Designing a nanobody against a PaaI family thioesterase

Target, a PaaI family thioesterase from Sphingomonadales: MAWDLADPDRYNAFLGPLLVRVDDGVARVRMTPEHKHSNLGDNVHGGALLGFMDVALFAAARAFGSLGAGRAVTLDLSSQFIAGGKVGEPLEARIELLRETGRMLFLRGLIVQDSIGTVASFSGTLRKSSGAAG

Starting nanobody, numbered sequentially along the chain: QVQLVESGGGLVQPGGSLRLSCAASGFTDDWLQETWVRQAPGKGPEWIAVILGDGARPRTDSTKGRFTISRDNAKNTLYLQMTSLKPEDTALYYCAKTVFRGFEFQILYRGPGTQVTVSS

The two are predicted to dock like this:
Amino acid sequence: MAWDLADPDRYNAFLGPLLVRVDDGVARVRMTPEHKHSNLGDNVHGGALLGFMDVALFAAARAFGSLGAGRAVTLDLSSQFIAGGKVGEPLEARIELLRETGRMLFLRGLIVQDSIGTVASFSGTLRKSSGAAG
Amino acid sequence: QVQLVESGGGLVQPGGSLRLSCAASGFTDDWLQETWVRQAPGKGPEWIAVILGDGARPRTDSTKGRFTISRDNAKNTLYLQMTSLKPEDTALYYCAKTVFRGFEFQILYRGPGTQVTVSS
Repeated sequence: MAWDLADPDRYNAFLGPLLVRVDDGVARVRMTPEHKHSNLGDNVHGGALLGFMDVALFAAARAFGSLGAGRAVTLDLSSQFIAGGKVGEPLEARIELLRETGRMLFLRGLIVQDSIGTVASFSGTLRKSSGAAG
Repeated sequence: QVQLVESGGGLVQPGGSLRLSCAASGFTDDWLQETWVRQAPGKGPEWIAVILGDGARPRTDSTKGRFTISRDNAKNTLYLQMTSLKPEDTALYYCAKTVFRGFEFQILYRGPGTQVTVSS
């Protein structure tokens, strides 16, 4: 299946490439926010943080091996914004898989920056698509 | 300048073993996912196994239990230990470093590859 993911005008291109690793059962997903991700106060925009959380849940699920080559949809995402994120420094989402069933993934995470500490907390649920389950 | 260079390929009999090496140089970012990929003539690329931080994970059933990915951090070298080789394992084997983009891990850098040929 070909996804139209190369289109620079789609949201998936907006966050840029992500770095992903898994250490001690925790997925660590990084992006480096740029000026386009900032709010009027020059911190990382709350919408950019939410977008990053959503994509990071999916990246973590794939890194854990929970999706194989398949896809998933976000069923819910709940977040708390704790501190302003700094543009120009990596944001790191640290994500744990709480439970996996045949169709569902339950995850939680923190977004951190070295200079700030905890920027946000979040939790989310992904549903594996029919292709991922097959 | 970044570089990945594979070695250790060659001709081997069915049932034999080989260890492939991938020497990395020039990389300043150690967060890139590392993987072995093979490509047989007339077939698409097959992702063999990956290292994601502190762990190795197989990515294909056809080599499960026979091929093991590992890394020597002191030598900055990625390995693929292959055992119980079959003629179906004949392919060009290359190592790669990847990023996550567009909901997939995508190859950012790869080496030229090392040929493995399994035949009697």

All structures and outcomes here are computed, and none is measured by experiment.

1. The first design is R57→W + R59→W + F100→V. In the binder's CDR2, R57 grazes target V22, A63 and F64, and R59 grazes target R62. In CDR3, F100 rests against target L18, V20, F58 and A59 and shares a backbone hydrogen bond with L18. The change is predicted to hurt binding, so the starting nanobody remains the incumbent, the best design so far. The pose shifts, and both tryptophans find contacts. V100 keeps the backbone bond but no longer reaches F58 and A59 on the target helix. Valine may be too short to span strand and helix, though the other substitutions could share the blame.

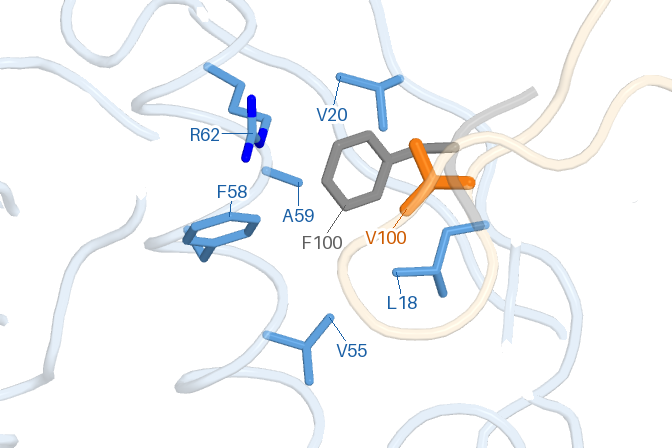
Binder F100→V beside target L18, V20, F58 and A59, with the old side chain gray, the new one orange and target residues blue. Here and below, any dashes link polar atoms that lie close in one sampled model; the text goes by what most predictions agree on, which may be fewer bonds.

2. Next comes G53→K, at a CDR2 glycine in light contact with target strand residues R21, V22 and D23. Modelled binding is probably looser than the incumbent's. K53 forms a salt bridge with target D24, but the binder shifts, and its D54 loses a backbone hydrogen bond to target V22. Binder W31 and L52 also part from target E92 and A63, respectively. Making room for lysine seems to cost more than the new charge pair returns.

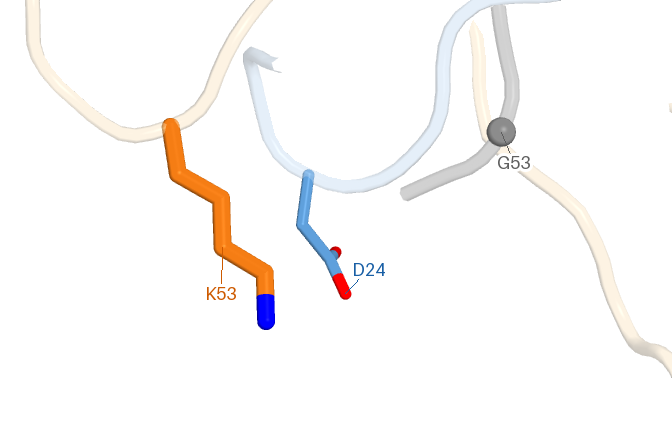
Binder G53→K near target D24, with the old binder laid onto the new pose.

3. F103→W enlarges a CDR3 ring that lies against target N12 and F58, while its backbone hydrogen-bonds to target R62. Predicted affinity stays about the same, and the incumbent keeps F103. Tryptophan makes the same contacts, which suggests that its extra surface finds little to do.

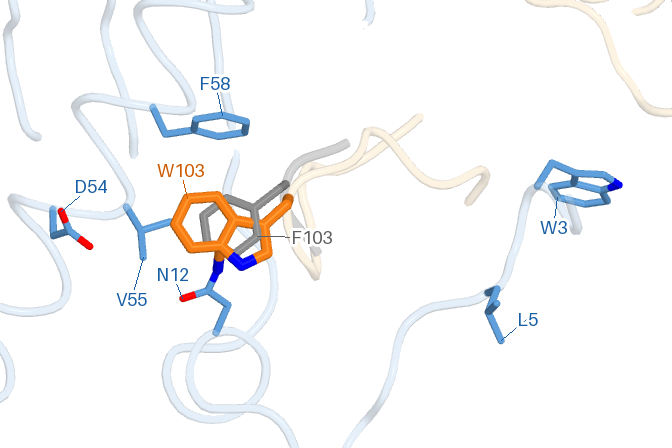
Binder F103→W among target W3, L5, N12, V55 and F58.

4. R101→Y replaces a CDR3 arginine that leans on target P17. The change is predicted to help binding, and this design becomes the incumbent. Y101 keeps P17 and also covers target L5, N12, A13 and G16, while binder Q33 gains a hydrogen bond to the backbone of target V20. Alanine, glycine and proline offer an uncharged surface that probably suits a flat ring better than a flexible, charged chain.

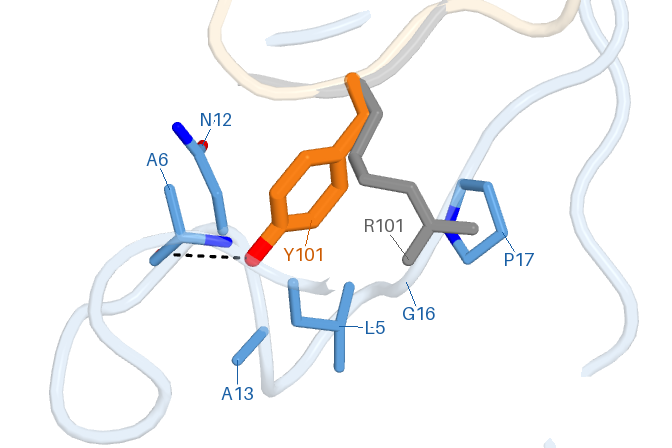
Binder R101→Y with target L5, N12, A13, G16 and P17.

5. Now consider G55→R + F105→D. Binder G55, in CDR2, has no lasting contact, and F105, in CDR3, lies against target V20, R62 and A63. The pair is modelled as probably tighter than the incumbent, and both substitutions carry forward. R55 meets target V22 and hydrogen-bonds to the backbone of target F64, while D105 forms a salt bridge with target R62. These gains apparently outweigh the losses, which include the hydrogen bonds from binder Q33 and F103. This comparison cannot divide the credit between the substitutions.

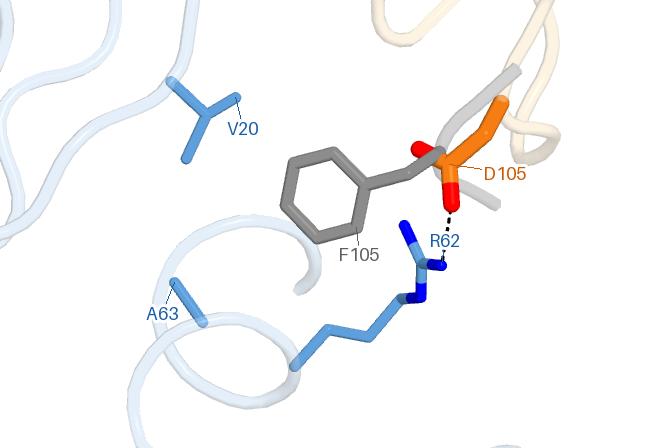
Binder F105→D beside target V20, R62 and A63.

6. This design combines D54→F + F103→H + Q106→Y. Binder D54 hydrogen-bonds to the backbones of target V22 and D24 and touches D23, despite the nearby negative charges. F103 contacts target N12, V55 and F58, and Q106 contacts target L5. Predicted affinity falls sharply, and the incumbent stands. F54 has no stable contact and H103 retains only target F58, although Y106 spreads onto target W3 and D4. Loosening CDR2 from the target strand is a plausible cause, but the reduced packing at binder position 103 may matter too.

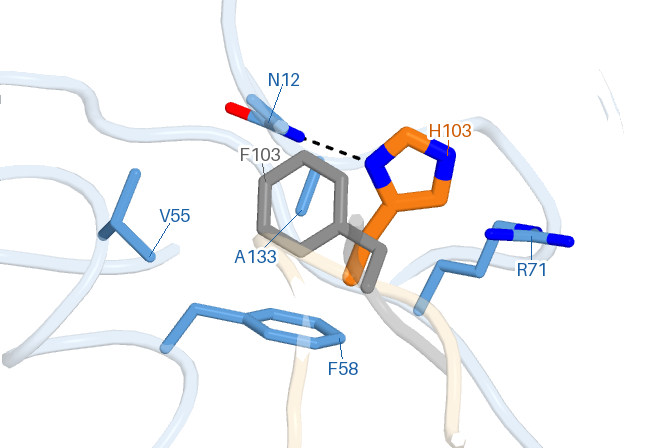
Binder F103→H with target N12, V55, F58 and R71.

7. D105→Y alters the binder residue that pairs with target R62. The change is expected to hurt binding, so D105 stays. Tyrosine lies against target V20 and R62 and hydrogen-bonds to the backbone of target A59, but it cannot form the salt bridge. Read alongside design 5, this suggests that negative charge is worth more here than aromatic packing.

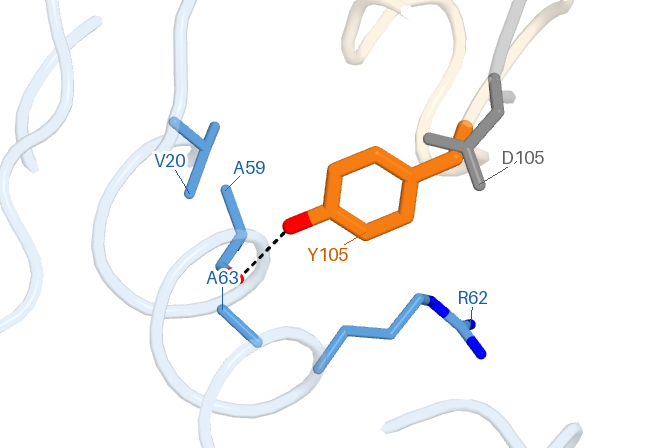
Binder D105→Y near target V20, A59, R62 and A63.

8. R55→G + Y101→R + F103→S restores two starting residues and shortens a third. In the incumbent, R55 contacts target V22 and F64, Y101 covers target A13, G16 and P17, and F103 meets target N12, V55 and F58. Computed binding is probably looser, and none of the substitutions is kept. G55 loses contact, R101 touches target L5, G16 and P17, and S103 only skims the surface. The reversal at 101 agrees with design 4, while the costs of the other two cannot be separated out.

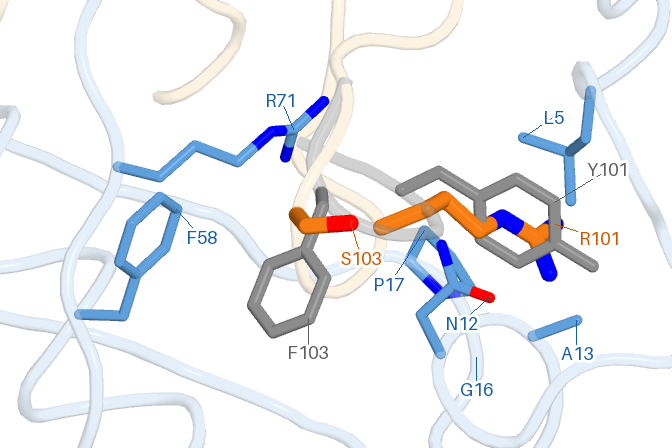
Binder Y101→R + F103→S with target N12, A13, G16, P17 and F58.

9. G102→T adds a side chain to a CDR3 glycine that just brushes target N12. Predicted affinity goes down, and glycine stays. T102 sits against target N12 and V55, so the contacts do not explain the loss. One possibility is that the loop needs a backbone shape that glycine adopts more easily than other residues.

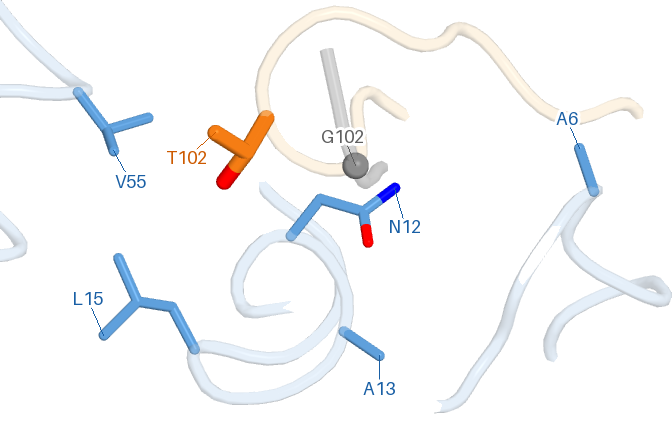
Binder G102→T among target N12, A13, L15 and V55.

10. Q106→R changes a CDR3 glutamine resting on target L5. The substitution is predicted to help binding and joins the incumbent. Arginine rests on the same leucine and gains no new partner, which leaves the improvement unexplained by contacts.

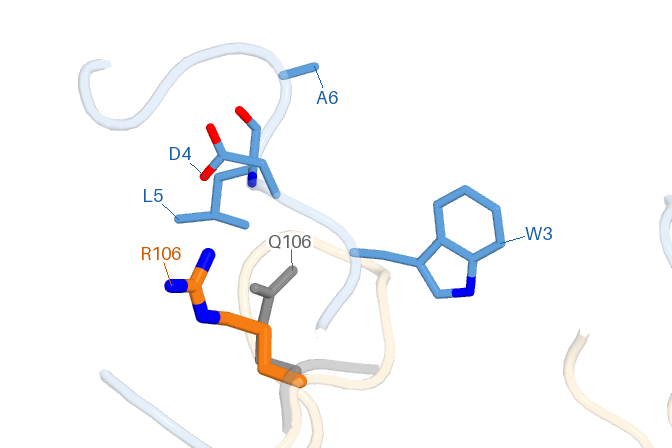
Binder Q106→R beside target W3, D4, L5 and A6.

11. In G53→K + I107→P, both original binder residues make only glancing contact, G53 with target R21, V22 and D23, and I107 with target M1. Modelled binding is probably far looser, and the incumbent is unchanged. The binder cannot be placed reliably, so there are no new contacts to read. Lysine at 53 is already unfavorable alone in design 2, and proline may add to the trouble by constraining the CDR3 backbone.

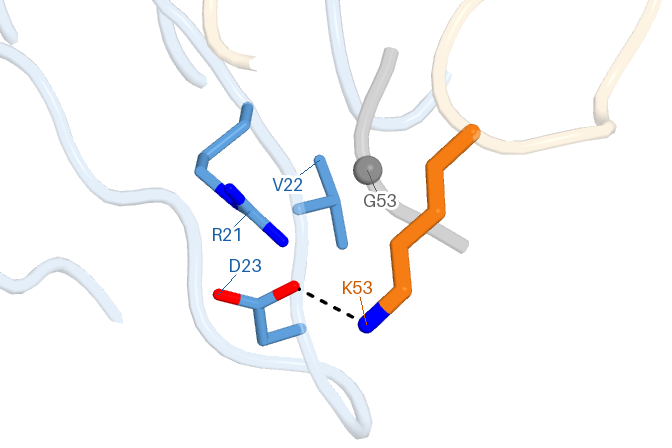
Binder G53→K with target R21, V22 and D23.

12. F100→P replaces the binder residue that now contacts target L18, F58, A59 and R62 and pairs its backbone with that of L18. Predicted affinity drops steeply, and F100 stays. No dependable bound structure emerges. Proline removes the aromatic ring, lacks a backbone NH and restricts the loop's shape, so it may disrupt both the packing and the backbone pairing.

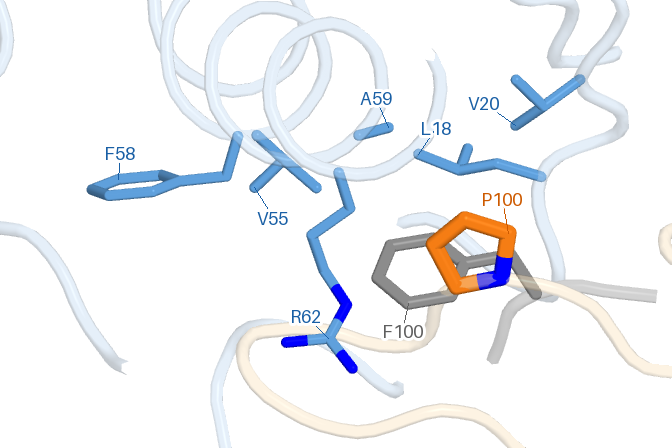
Binder F100→P near target L18, V20, F58, A59 and R62.

13. W31→L + L52→I + R57→H spans CDR1 and CDR2. Binder W31 lies across target strand residues L19, R21, R28, R30 and E92, while L52 touches target A63 and R57 touches target G65. The change is predicted to hurt binding badly and is not kept. The pose is too uncertain to assign contacts. Losing tryptophan is a reasonable suspect, since its broad ring suits the long side chains and flat charged ends of arginines, but that substitution is never tested alone.

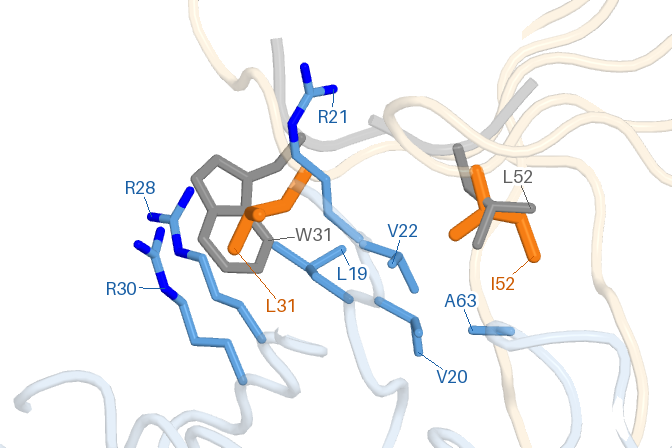
Binder W31→L + L52→I with target L19, R21, R28, R30 and A63.

14. F100→A + Y101→F + G102→Y rewrites a stretch of CDR3. F100 contacts target L18, F58, A59 and R62, Y101 covers target L5, A13, G16 and P17, and the G102 backbone hydrogen-bonds to target N12. The design is modelled as probably looser than the incumbent and is set aside. A100 keeps only its backbone bond to target L18, F101 retains target G16 and P17, and Y102 touches N12 without the hydrogen bond. A new ring at 102 apparently does not make up for what the loop loses.

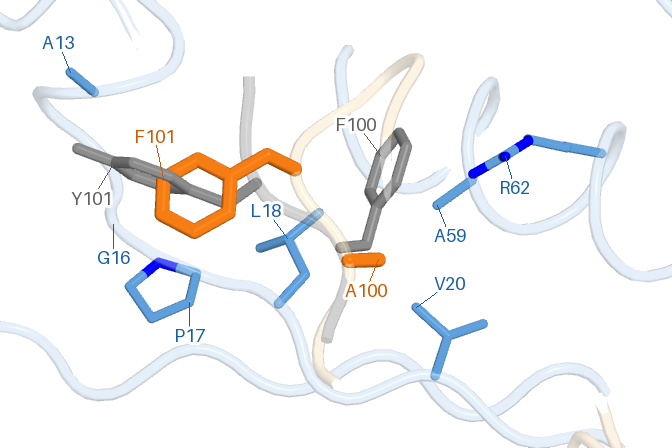
Binder F100→A + Y101→F among target G16, P17, L18, A59 and R62.

15. Take Q33→A + L52→Y + R57→V. Binder Q33 grazes target V20, L52 touches target A63, and R57 touches target G65. Predicted affinity goes up, and all three substitutions enter the incumbent. Y52 keeps A63, adds target V20 and R21, and makes a backbone hydrogen bond with target V22, while A33 and V57 keep the contacts of their predecessors. Tyrosine bridging the target's strand and helix is an attractive explanation, but the gain belongs to the combination.

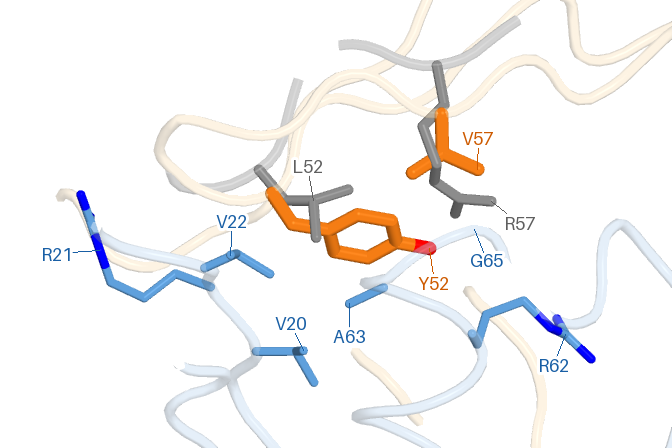
Binder L52→Y + R57→V with target V20, R21, V22, A63 and G65.

16. In A33→T + D54→L + Y101→I, binder A33 begins in faint contact with target V20. D54 engages target V22, D23 and D24, and Y101 covers target A13, G16 and P17. The change is expected to hurt binding greatly, and the incumbent stands. T33 gains a hydrogen bond to the backbone of target V20, but L54 keeps only the backbone bond to target V22, and I101 reaches only target P17. Binder W31 also loses target E92. Thinner contact at both 54 and 101 probably contributes.

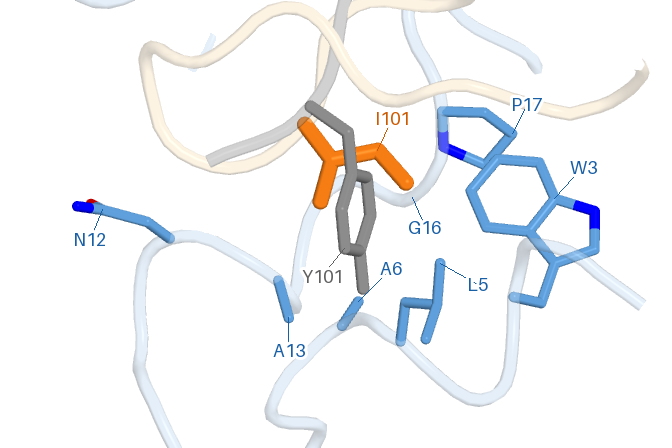
Binder Y101→I beside target L5, N12, A13, G16 and P17.

The best design overall is design 15, which carries Q33→A + L52→Y + G55→R + R57→V + R101→Y + F105→D + Q106→R. It is predicted to bind far better than the starting nanobody, and its interface is modelled with confidence.

Its sequence: QVQLVESGGGLVQPGGSLRLSCAASGFTDDWLAETWVRQAPGKGPEWIAVIYGDRAVPRTDSTKGRFTISRDNAKNTLYLQMTSLKPEDTALYYCAKTVFYGFEDRILYRGPGTQVTVSS

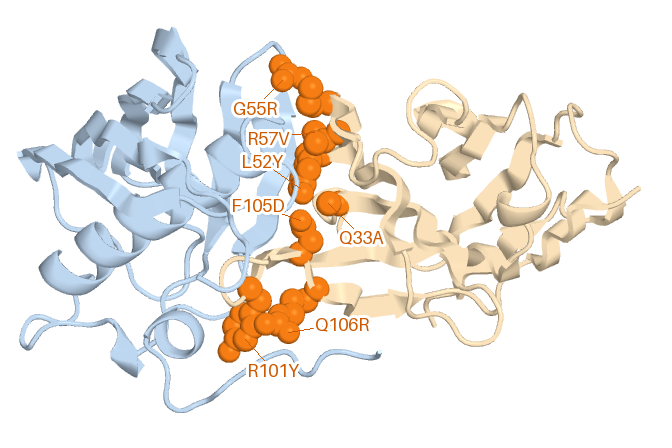
The whole final complex, with the target pale blue, the binder pale orange and side chains that differ from the start as orange spheres.

Against this target, the predictions favor a binder that hydrogen-bonds to the backbone of the strand from L18 to D23 and sets aromatic rings around it. Binder F100 pairs with target L18 and reaches the helix at F58 and A59. Binder Y52 and D54 pair with target V22, and W31 covers the target's arginine-rich strand surface. The case for W31, Y52 and D54, as for R55, rests on contacts and combined substitutions.

Single substitutions give firmer guidance in the binder's CDR3. They favor tyrosine at 101 over target A13, G16 and P17, aspartate at 105 opposite target R62, and arginine at 106, for reasons that remain unclear. Phenylalanine and tryptophan do about equally well at 103. The predictions favor keeping glycine at binder positions 53 and 102 and avoiding proline at 100. They also disfavor the combinations that shrink the side chains at 31, 100 or 103, or put a hydrophobic residue at 54. An added contact is no guarantee of better predicted binding, especially when it costs a backbone hydrogen bond or a salt bridge.